What could a binder do with H34, a histidine on an exposed loop of the target? The target is a C40 family peptidase from Dialister, possibly a single domain of it. Beside H34 lie N37 and D39, and a nearby helix carries E22, Q25, E26, R29 and R30, acids at one end and arginines at the other. K17 and D9 complete a strongly charged surface, with L10, I13 and V18 as its greasy patches.

Target sequence: MLENKDFTDLLGIPFDKVKCWELVQEVYRRNHVHLPNYDEIPCIGEKYKYTGFAPVKEPSEGDICVYDLLGHGVDHAAVYLGNNMIIHATVPNGVCIERFSRYRPRLKGVYRYGNTRH

The binder is a nanobody, numbered sequentially along the chain shown rather than by an antibody scheme.

Starting nanobody sequence: QVQLVESGGGLVQPGGSLRLSCAASGFTLSAFVMGWFRQDPGKEREFVAALNVGRGTTAYADSVKGRFTISRDNAKNTLYLQMNNPKPEDTAVYYCARGGIGELSRDPSEYDYWGQGTQVTVSS

Folding the sequences together gives this model.
Amino acid sequence: MLENKDFTDLLGIPFDKVKCWELVQEVYRRNHVHLPNYDEIPCIGEKYKYTGFAPVKEPSEGDICVYDLLGHGVDHAAVYLGNNMIIHATVPNGVCIERFSRYRPRLKGVYRYGNTRH
Amino acid sequence: QVQLVESGGGLVQPGGSLRLSCAASGFTLSAFVMGWFRQDPGKEREFVAALNVGRGTTAYADSVKGRFTISRDNAKNTLYLQMNNPKPEDTAVYYCARGGIGELSRDPSEYDYWGQGTQVTVSS
């Protein structure tokens, strides 16, 4: 659940300035949750327990969606905003909001942060 | 891999000047809130200055306003702290830190990456 969804100042920031995980961290920071840095994130799957994430089948607002965009394993992350929308940083568009369904063919998992059970 | 490496610390006389550098790698520093903090042994980290290059905003601790200037060189991906007219009470280990994207923060808990620190000693 995202109490603060004001991200308009982030839109359009080029990917060479803000990478996908850094965007995810910022969304969570604005909601008072400090996610681990990228180098500290265990591989999705067997290691998610160290970061407080749990796998879920369908996204809800605030869930992290992870993708294999290039075919070499999980390489991308986005935050689900609800209503078939995600926010993420992409190479062609920078930080943008796009339809979740557009990226579903590359979806590898959906993860919910464990301290969000309120 | 994000890294922050401070340099430029040392001994300085009161009224002199010293410039600290923070070489950033693994990210583009101009996209983030960057900060300088300092710490004496046995004390909590103290806010010194913060900068958001993209928004052109800065903040300074009252104790350093008018004497210290935070700046950066985007081509070198390096943050600076220019310390003019240092005083003995400015003696501390100085840390460079990376925060979020947008609002400046004086709170060290809002910064995710930290350098190893560089010692500044102002002779008494």
């Amino acid at each position: 659940m995202l109490e603060n969804k004001d991200f308009t100042d982030l839109l359009g920031i080029p990917f060479d300035k803000v990478k996908c995980w850094e965007l995810v961290q910022e969304v969570y920071r604005r909601n008072h949750v400090h996610l681990p840095n990228y180098d500290e994130i265990p591989c999705i799957g067997e290691k998610y327990k160290y970061t407080g994430f749990a796998p879920v089948k369908e996204p809800s607002e605030g869930d992290i969606c992870v993708y294999d965009l290039l075919g070499h394993g999980v390489d991308h992350a986005a935050v689900y905003l609800g209503n078939n929308m995600i926010i993420h940083a992409t190479v062609p568009n920078g930080v943008c909001i796009e339809r979740f369904s557009r990226y579903r063919p590359r979806l590898k998992g959906v993860y919910r942060y464990g301290n969000t059970r309120h | 891999q994000v890294q922050l490496v401070e340099s430029g610390g040392g001994l300085v006389q009161p009224g002199g000047s010293l410039r600290l550098s923070c070489a950033a790698s693994g990210f583009t520093l101009s996209a983030f809130v960057m900060g300088w903090f300092r710490q004496d042994p046995g004390k909590e980290r103290e806010f010194v200055a913060a900068l958001n290059v993209g928004r052109g905003t800065t903040a300074y601790a009252d104790s350093v306003k008018g004497r210290f200037t935070i700046s950066r060189d985007n081509a070198k991906n390096t943050l600076y702290l220019q310390m003019n007219n240092p005083k003995p009470e400015d003696t501390a280990v100085y840390y460079c830190a990376r925060g979020g994207i947008g609002e400046l923060s004086r709170d060290p808990s809002e910064y995710d990456y930290w350098g190893q620190g560089t010692q500044v000693t102002v002779s008494s």

Every structure and every binding outcome here is computed, not measured, so experiments might disagree.

In the starting model, CDR3 covers most of the helix, CDR1 lies near K17 and E22, and CDR2 reaches D9. Which side chains matter, and which can be improved?

## Design 1: R55G

R55 sits in CDR2. What is the net effect on binding when glycine replaces it? A large net loss in predicted binding, so the starting nanobody remains the working design. R55 forms a salt bridge with the target's D9, although it also lies near R30, a like charge. With G55, the model finds no placement it trusts, so there are no new contacts to read. A likely factor is that glycine has no charge to offer D9.

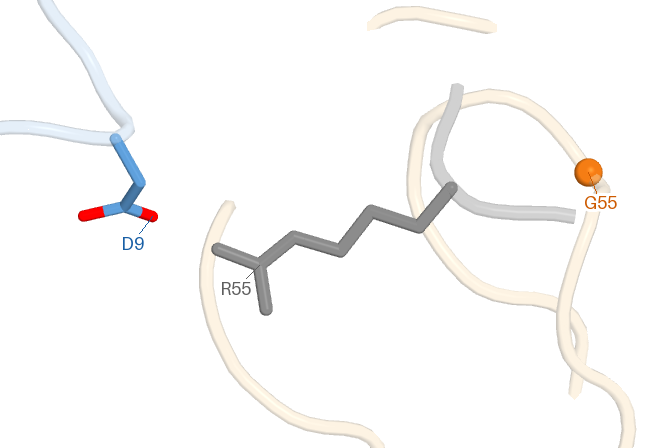
R55G laid onto the earlier design's pose near target residue D9, with the old side chain gray, the new one orange and the target's residues blue. Only one of the repeated predictions is pictured each time, with dashes for its possible hydrogen bonds; the description keeps to bonds found in a majority of the models.

## Design 2: E110D

Position 110 is in CDR3. Is E110D enhancing, neutral or detrimental? Enhancing, by prediction, and D110 joins the working design. E110 makes only slight contact with the target's R29 and H34. With aspartate, the backbone at 110 hydrogen-bonds to R29, and the backbone of neighboring S109 does the same with H34. The binder's T28 loses its contacts with D16 and K17, and R55 no longer crowds R30. The charge is unchanged, so the shorter side chain may be what lets the loop settle better.

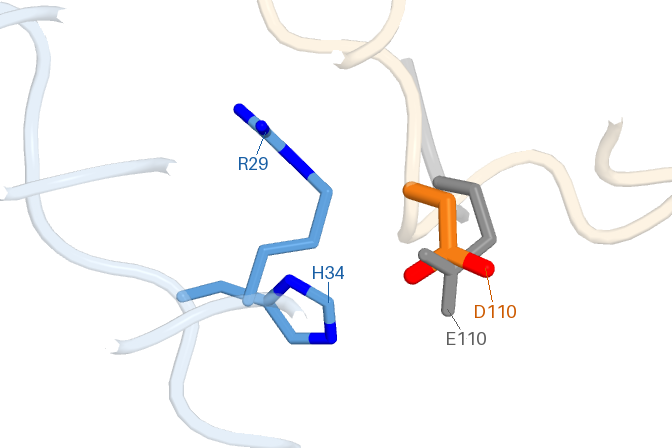
E110D near target residues R29 and H34.

## Design 3: F32Y

F32, in CDR1, packs against the target's E22. How does adding a hydroxyl, F32Y, change binding? It erodes it severely, the model predicts, and F32 stays. The prediction offers no dependable position for Y32, so the contacts cannot say what fails. Since the two side chains differ only by that polar group, the spot may simply be a poor one for it.

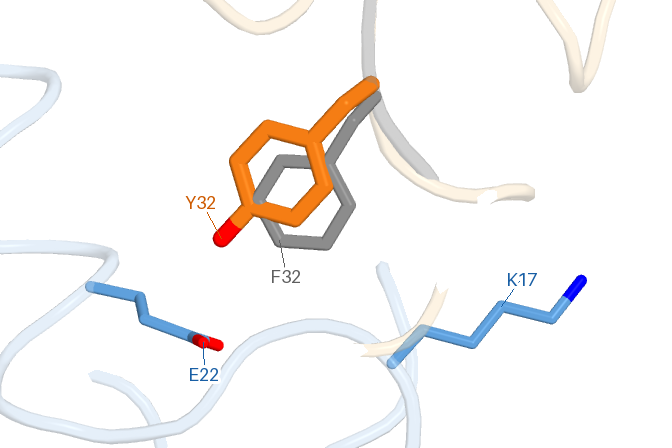
F32Y near target residues K17 and E22.

## Design 4: G102R

G102 is a CDR3 glycine that only grazes D9 and R30. Does putting arginine there damage binding? It does; predicted binding suffers plainly, and the substitution is not kept. Yet the new side chain is busy: R102 hydrogen-bonds to the backbone of D9 and packs against I13, while the binder's E103 gains a salt bridge with R30. In exchange, R55 loses its salt bridge with D9. Perhaps the new contacts do not repay that loss, but a count of contacts alone would not have foretold the result.

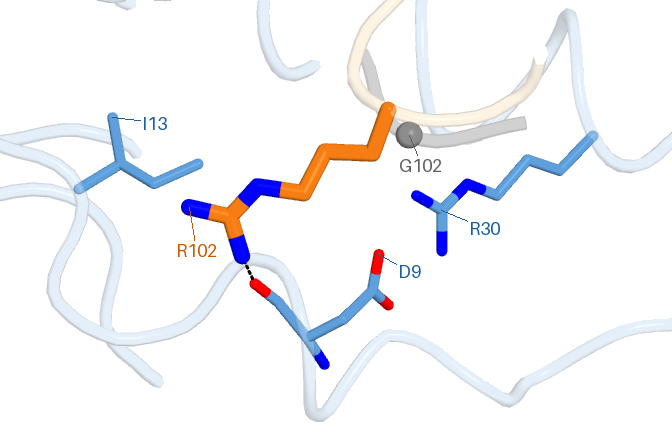
G102R near target residues D9, I13 and R30.

## Design 5: G54Y

G54 lies in CDR2 and has no lasting contact with the target. Can we tell whether a tyrosine here, G54Y, harms the interface? Yes, binding likely suffers, and by a wide margin; glycine stays. The model cannot place the variant with any assurance, so Y54 has no contacts to interpret. The plainest inference is one of size: a large aromatic ring replaces no side chain at all, close to a surface that may have no room for it.

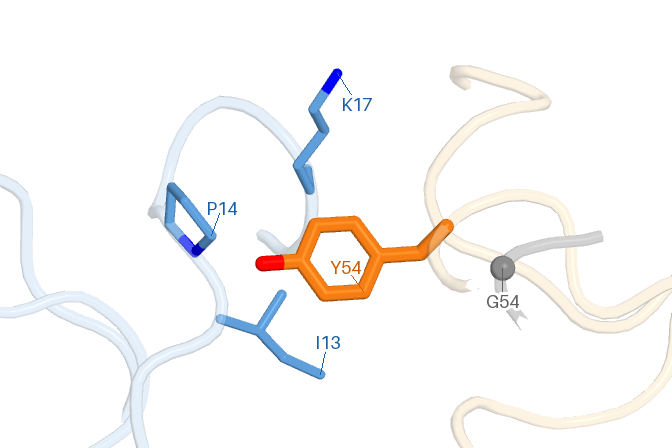
G54Y near target residues I13, P14 and K17.

## Design 6: Y113K

Y113, near the end of CDR3, packs against the target's N37. What is the net effect of exchanging it for lysine? A net loss in predicted binding, so Y113 stays in the working design. K113 makes only faint contact with N37 and E40. Around it the interface reshuffles: the binder's V2 gains a backbone hydrogen bond to D39, R98 gains a hydrogen bond to N37, and D110 trades its backbone hydrogen bond to R29 for a salt bridge. D112, however, loses its own salt bridge with R29. Lysine's charge probably earns little beside the neutral N37.

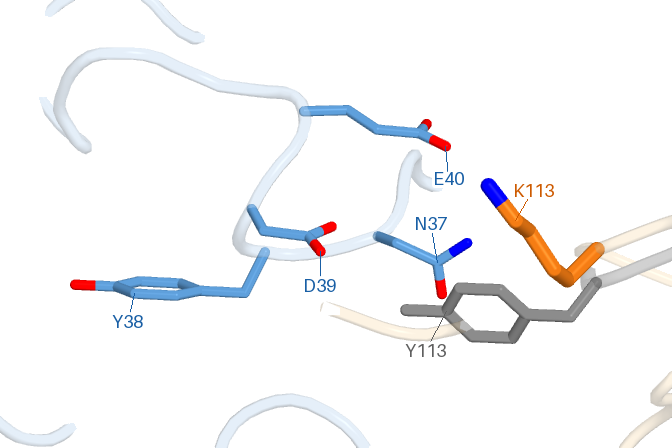
Y113K near target residues N37, Y38, D39 and E40.

## Design 7: Y113T

What if the same position takes a small, uncharged, polar residue? Classify Y113T: neutral, with predicted binding about the same, and the working design keeps its tyrosine. T113 exchanges the packing on N37 for a hydrogen bond to it. T28 regains its hydrogen bond to the backbone of D16, and R98 gains one to N37. Against that, the backbone hydrogen bonds from D110 to R29 and from D112 to N37 disappear. Gains and losses seem to cancel, which suggests that an aromatic ring is not strictly required at 113.

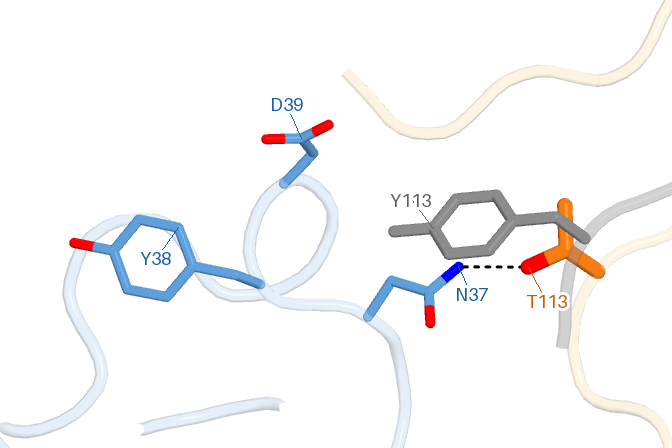
Y113T near target residues N37, Y38 and D39.

## Design 8: F32Y, G102N, D110E

Now three substitutions arrive together, one in CDR1 and two in CDR3. How do they change binding? They erode it heavily, according to the model, and none is carried forward. F32 had packed on E22, G102 had grazed D9 and R30, and D110 had given R29 a backbone hydrogen bond. No reliable pose emerges for the trio. F32Y was enough for a large predicted loss by itself, and D110E undoes an earlier gain, but the share due to G102N cannot be separated.

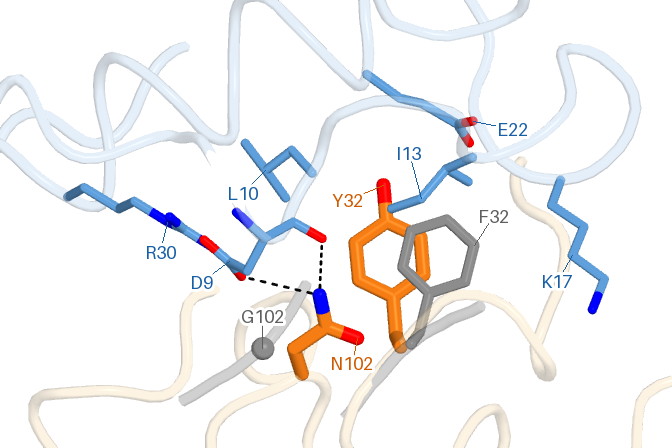
G102N and F32Y near target residues D9, L10, I13, K17, E22 and R30.

## Design 9: S30D

S30, in CDR1, lightly touches the target's K17. Does swapping it for aspartate damage binding? It doesn't; predicted binding improves, and D30 enters the working design. The new side chain forms a salt bridge with K17, a negative charge meeting a positive one, and that is the natural candidate for the gain. R55 also shifts a little, now packing on D9 as well as pairing with it, though once more near the like charge of R30.

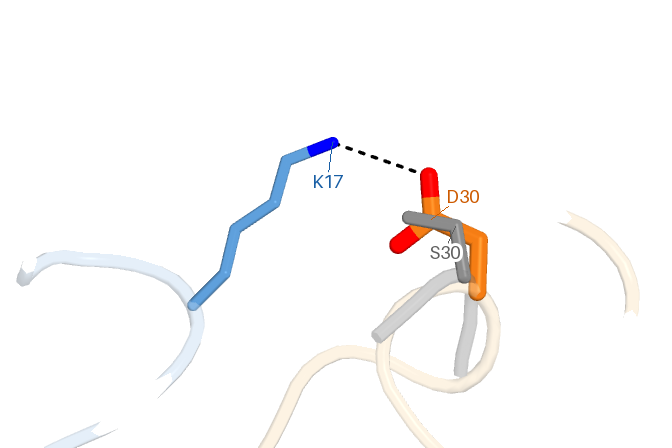
S30D near target residue K17.

## Design 10: G100R

G100 is a CDR3 glycine that brushes E26 and R29 on the helix. Would arginine here harm the interface? Yes, it is expected to, and greatly, so G100 is retained. The model commits to no arrangement for R100. E26 might have welcomed a positive charge, but R29 is just as near and would repel it. That repulsion, or the sheer bulk of arginine, is a reasonable suspicion, no more.

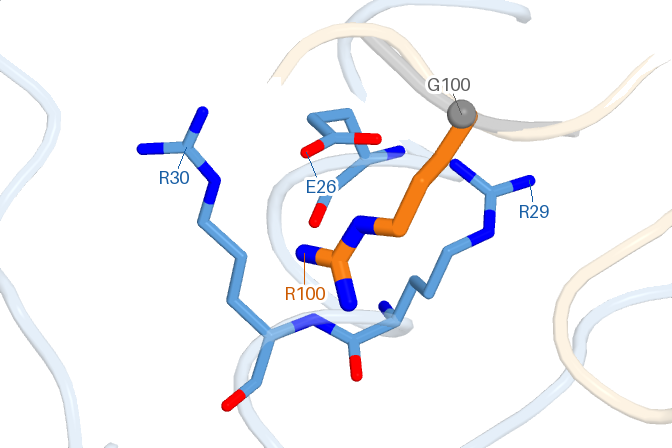
G100R laid onto the earlier design's pose near target residues E26, R29 and R30.

## Design 11: D30R

The aspartate at 30 pairs with K17. What is the net effect of reversing its charge with D30R? A large net loss in predicted binding, and D30 remains. The salt bridge can no longer form, and the model gives no trustworthy pose for the arginine. Two positive charges facing each other would be expected to repel, which fits the benefit seen when aspartate arrived.

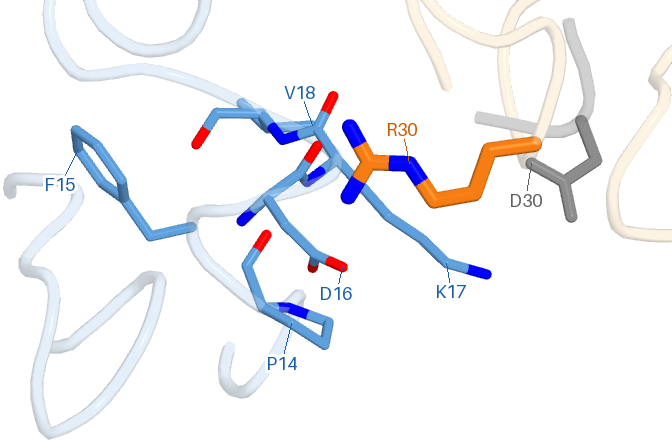
D30R laid onto the earlier design's pose near target residues P14, F15, D16, K17 and V18.

## Design 12: R55F, D110E, Y113F

One substitution in CDR2 and two in CDR3: enhancing, neutral or detrimental? Strongly detrimental, by prediction, and the working design is unchanged. Before the change, R55 pairs with D9, D110 packs on R29 and hydrogen-bonds to it through its backbone, and Y113 packs on N37. Afterward the pose is too uncertain to read. Phenylalanine cannot pair with D9 as arginine does, which may contribute, but the three effects cannot be untangled. In particular, Y113F has no verdict of its own.

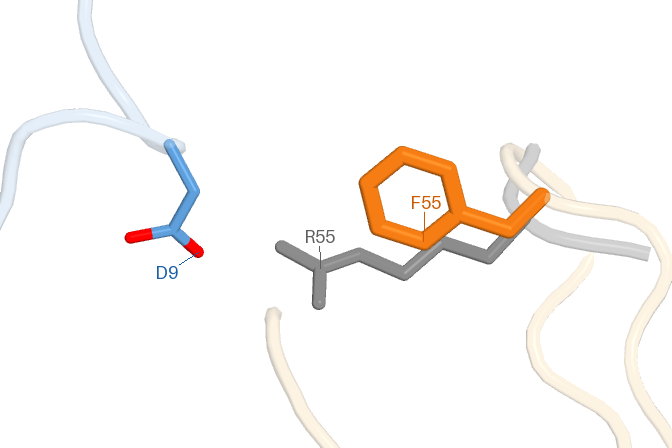
R55F near target residue D9.

## Design 13: Y113K

Lysine at 113 returns, this time with D30 in place. How does it change binding now? It erodes it badly in the prediction, a larger drop than before, and Y113 stays. K113 again has only a faint touch on N37. D110 again swaps its backbone hydrogen bond to R29 for a salt bridge, and D112 again loses its salt bridge with R29. Lysine's charge still finds no partner of its own, but these contacts do not explain why the fall is steeper.

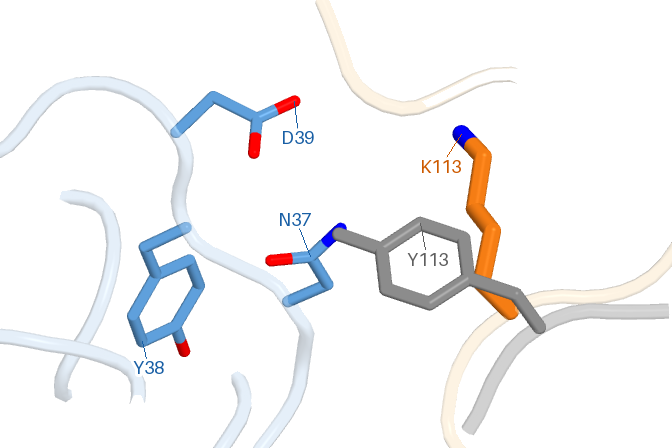
Y113K near target residues N37, Y38 and D39.

## Design 14: R98N, I101Y, G102E

Three neighbors in CDR3 change at once. Does this damage binding? It does; predicted binding suffers greatly, and all three are dropped. R98 had held a salt bridge with E22. I101 had packed on L10, V18 and E26, with backbone hydrogen bonds to E26 and R30. G102 had merely skimmed R30. What replaces these contacts is unknown, since the model is unsure of the pose. Asparagine lacks the charge to pair with E22, a plausible part of the loss, but no single substitution can be blamed.

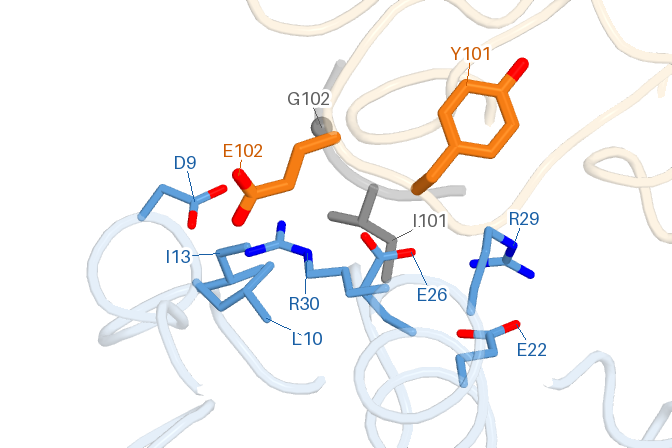
I101Y and G102E laid onto the earlier design's pose near target residues D9, L10, I13, E22, E26, R29 and R30.

## Design 15: S109E

S109, in CDR3, hydrogen-bonds to H34 through its backbone. Would glutamate here harm the interface? No, binding likely holds about level, and the working design keeps its serine. E109 loses that hydrogen bond and only skims H34. Why does the loss cost so little? The contacts do not say; perhaps this bond contributes little by itself.

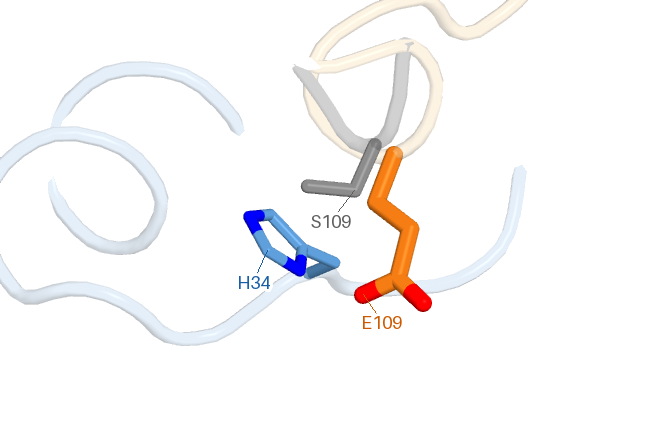
S109E near target residue H34.

## Design 16: G100P, G102R, D112Y

Three CDR3 substitutions come together again. What is their net effect? A net gain in predicted binding, and all three join the working design. P100 packs on R29, where glycine had barely reached. R102 hydrogen-bonds to the backbone of D9 and packs on I13. Y112 gives up aspartate's salt bridge with R29, but packs on Q25 and H34, hydrogen-bonds to H34, and keeps the backbone hydrogen bond to N37. E103 now pairs with R29, though near the like charge of E26, while R55 lets go of D9. G102R alone was unfavorable in an earlier background, so the gain belongs to the set.

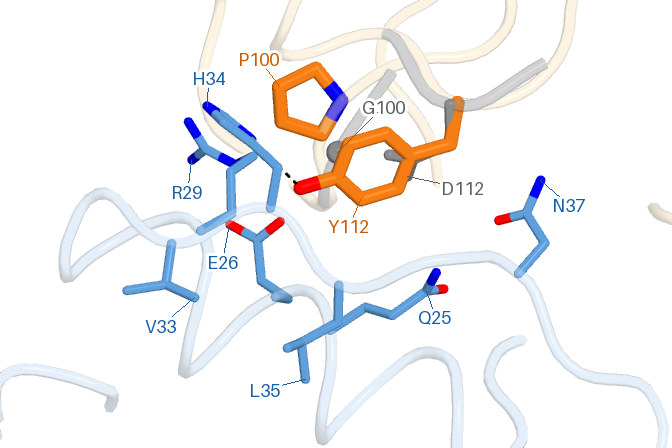
D112Y and G100P near target residues Q25, E26, R29, V33, H34, L35 and N37.

## Design 17: D30E, R98N, Y113N

One CDR1 and two CDR3 positions change. Enhancing, neutral or detrimental? Detrimental by a wide margin, the model predicts, and none is kept. D30 had packed on K17 and paired with it, R98 had paired with E22, and Y113 had packed on N37. The new pose cannot be trusted. D30E preserves the negative charge, whereas R98N removes a positive one facing E22; that may matter, but the trio hides each member's share.

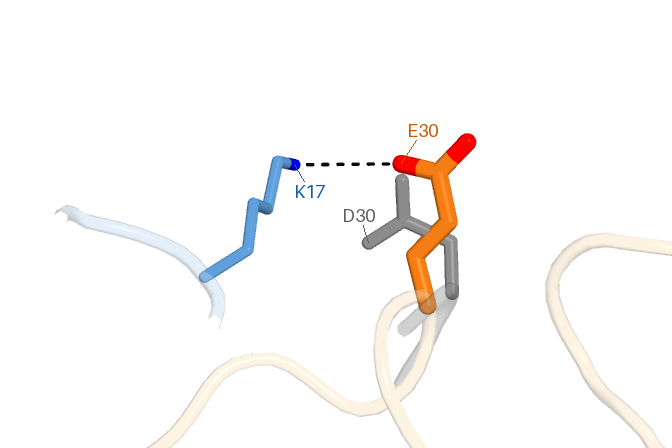
D30E near target residue K17.

## Design 18: F32H, I101L, Y112E

How does this last mixture, one CDR1 and two CDR3 substitutions, change binding? It erodes it sharply, by prediction, and the working design stands. This time the contacts are legible. H32 touches K17 and E22 as lightly as F32 did. L101 keeps the packing on L10, V18 and E26 but loses the backbone hydrogen bond to R30. E112 keeps only its backbone hydrogen bond to N37, losing the packing on Q25 and H34 and the hydrogen bond to H34. S109 loses a hydrogen bond to H34 too. The lost contacts around H34 are a likely contributor, though not an isolated one.

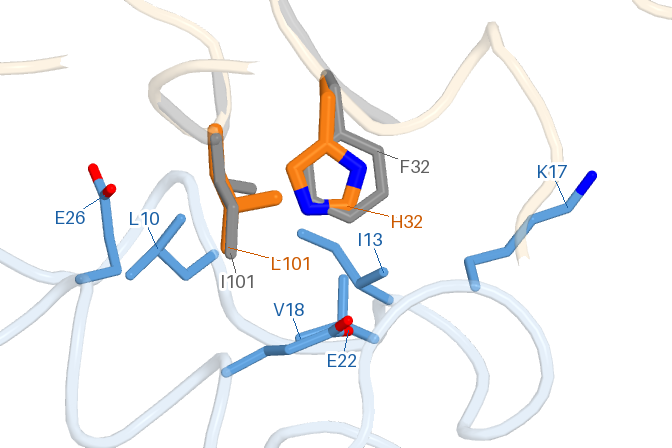
I101L and F32H near target residues L10, I13, K17, V18, E22 and E26.

## The best design

Which nanobody comes out ahead? The one carrying S30D, G100P, G102R, E110D and D112Y, predicted to bind far better than the start.

Final nanobody sequence: QVQLVESGGGLVQPGGSLRLSCAASGFTLDAFVMGWFRQDPGKEREFVAALNVGRGTTAYADSVKGRFTISRDNAKNTLYLQMNNPKPEDTAVYYCARGPIRELSRDPSDYYYWGQGTQVTVSS

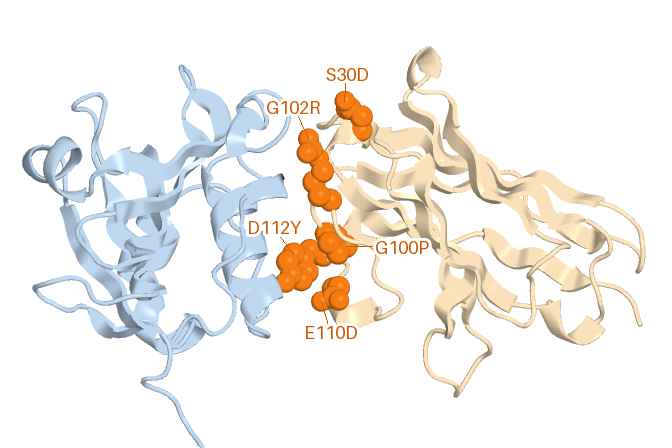
The whole final complex, with the target pale blue, the binder pale orange, and the side chains that differ from the start shown as orange spheres.

## What does this target want from a binder?

At position 30, facing K17, the predictions favor aspartate: it helps when it replaces serine, and arginine there is strongly unfavorable. Glutamate was tried only in company, so it remains open.

Facing the helix, they favor keeping R98 opposite E22 and a greasy I101 over L10 and V18. Neither was tested alone, but every group that altered them fell far. At 110, aspartate is preferred to glutamate.

Around H34 and N37, Y112 looks valuable, though it arrived with P100 and R102 and its own share is unknown. Y113 is a sound choice; threonine matches it, while lysine loses each time. Position 109 tolerates glutamate, at least before Y112 is present.

What should a designer avoid? Tyrosine at 32 or 54, and arginine at 100. R55 deserves caution: glycine there is costly in the starting design, yet the final model no longer shows R55 holding D9. Position 102 teaches the same care, since arginine loses alone and then belongs to a winning set. On a surface this charged, the predictions favor matching each charge to its opposite, and judging each substitution in the background where it will live.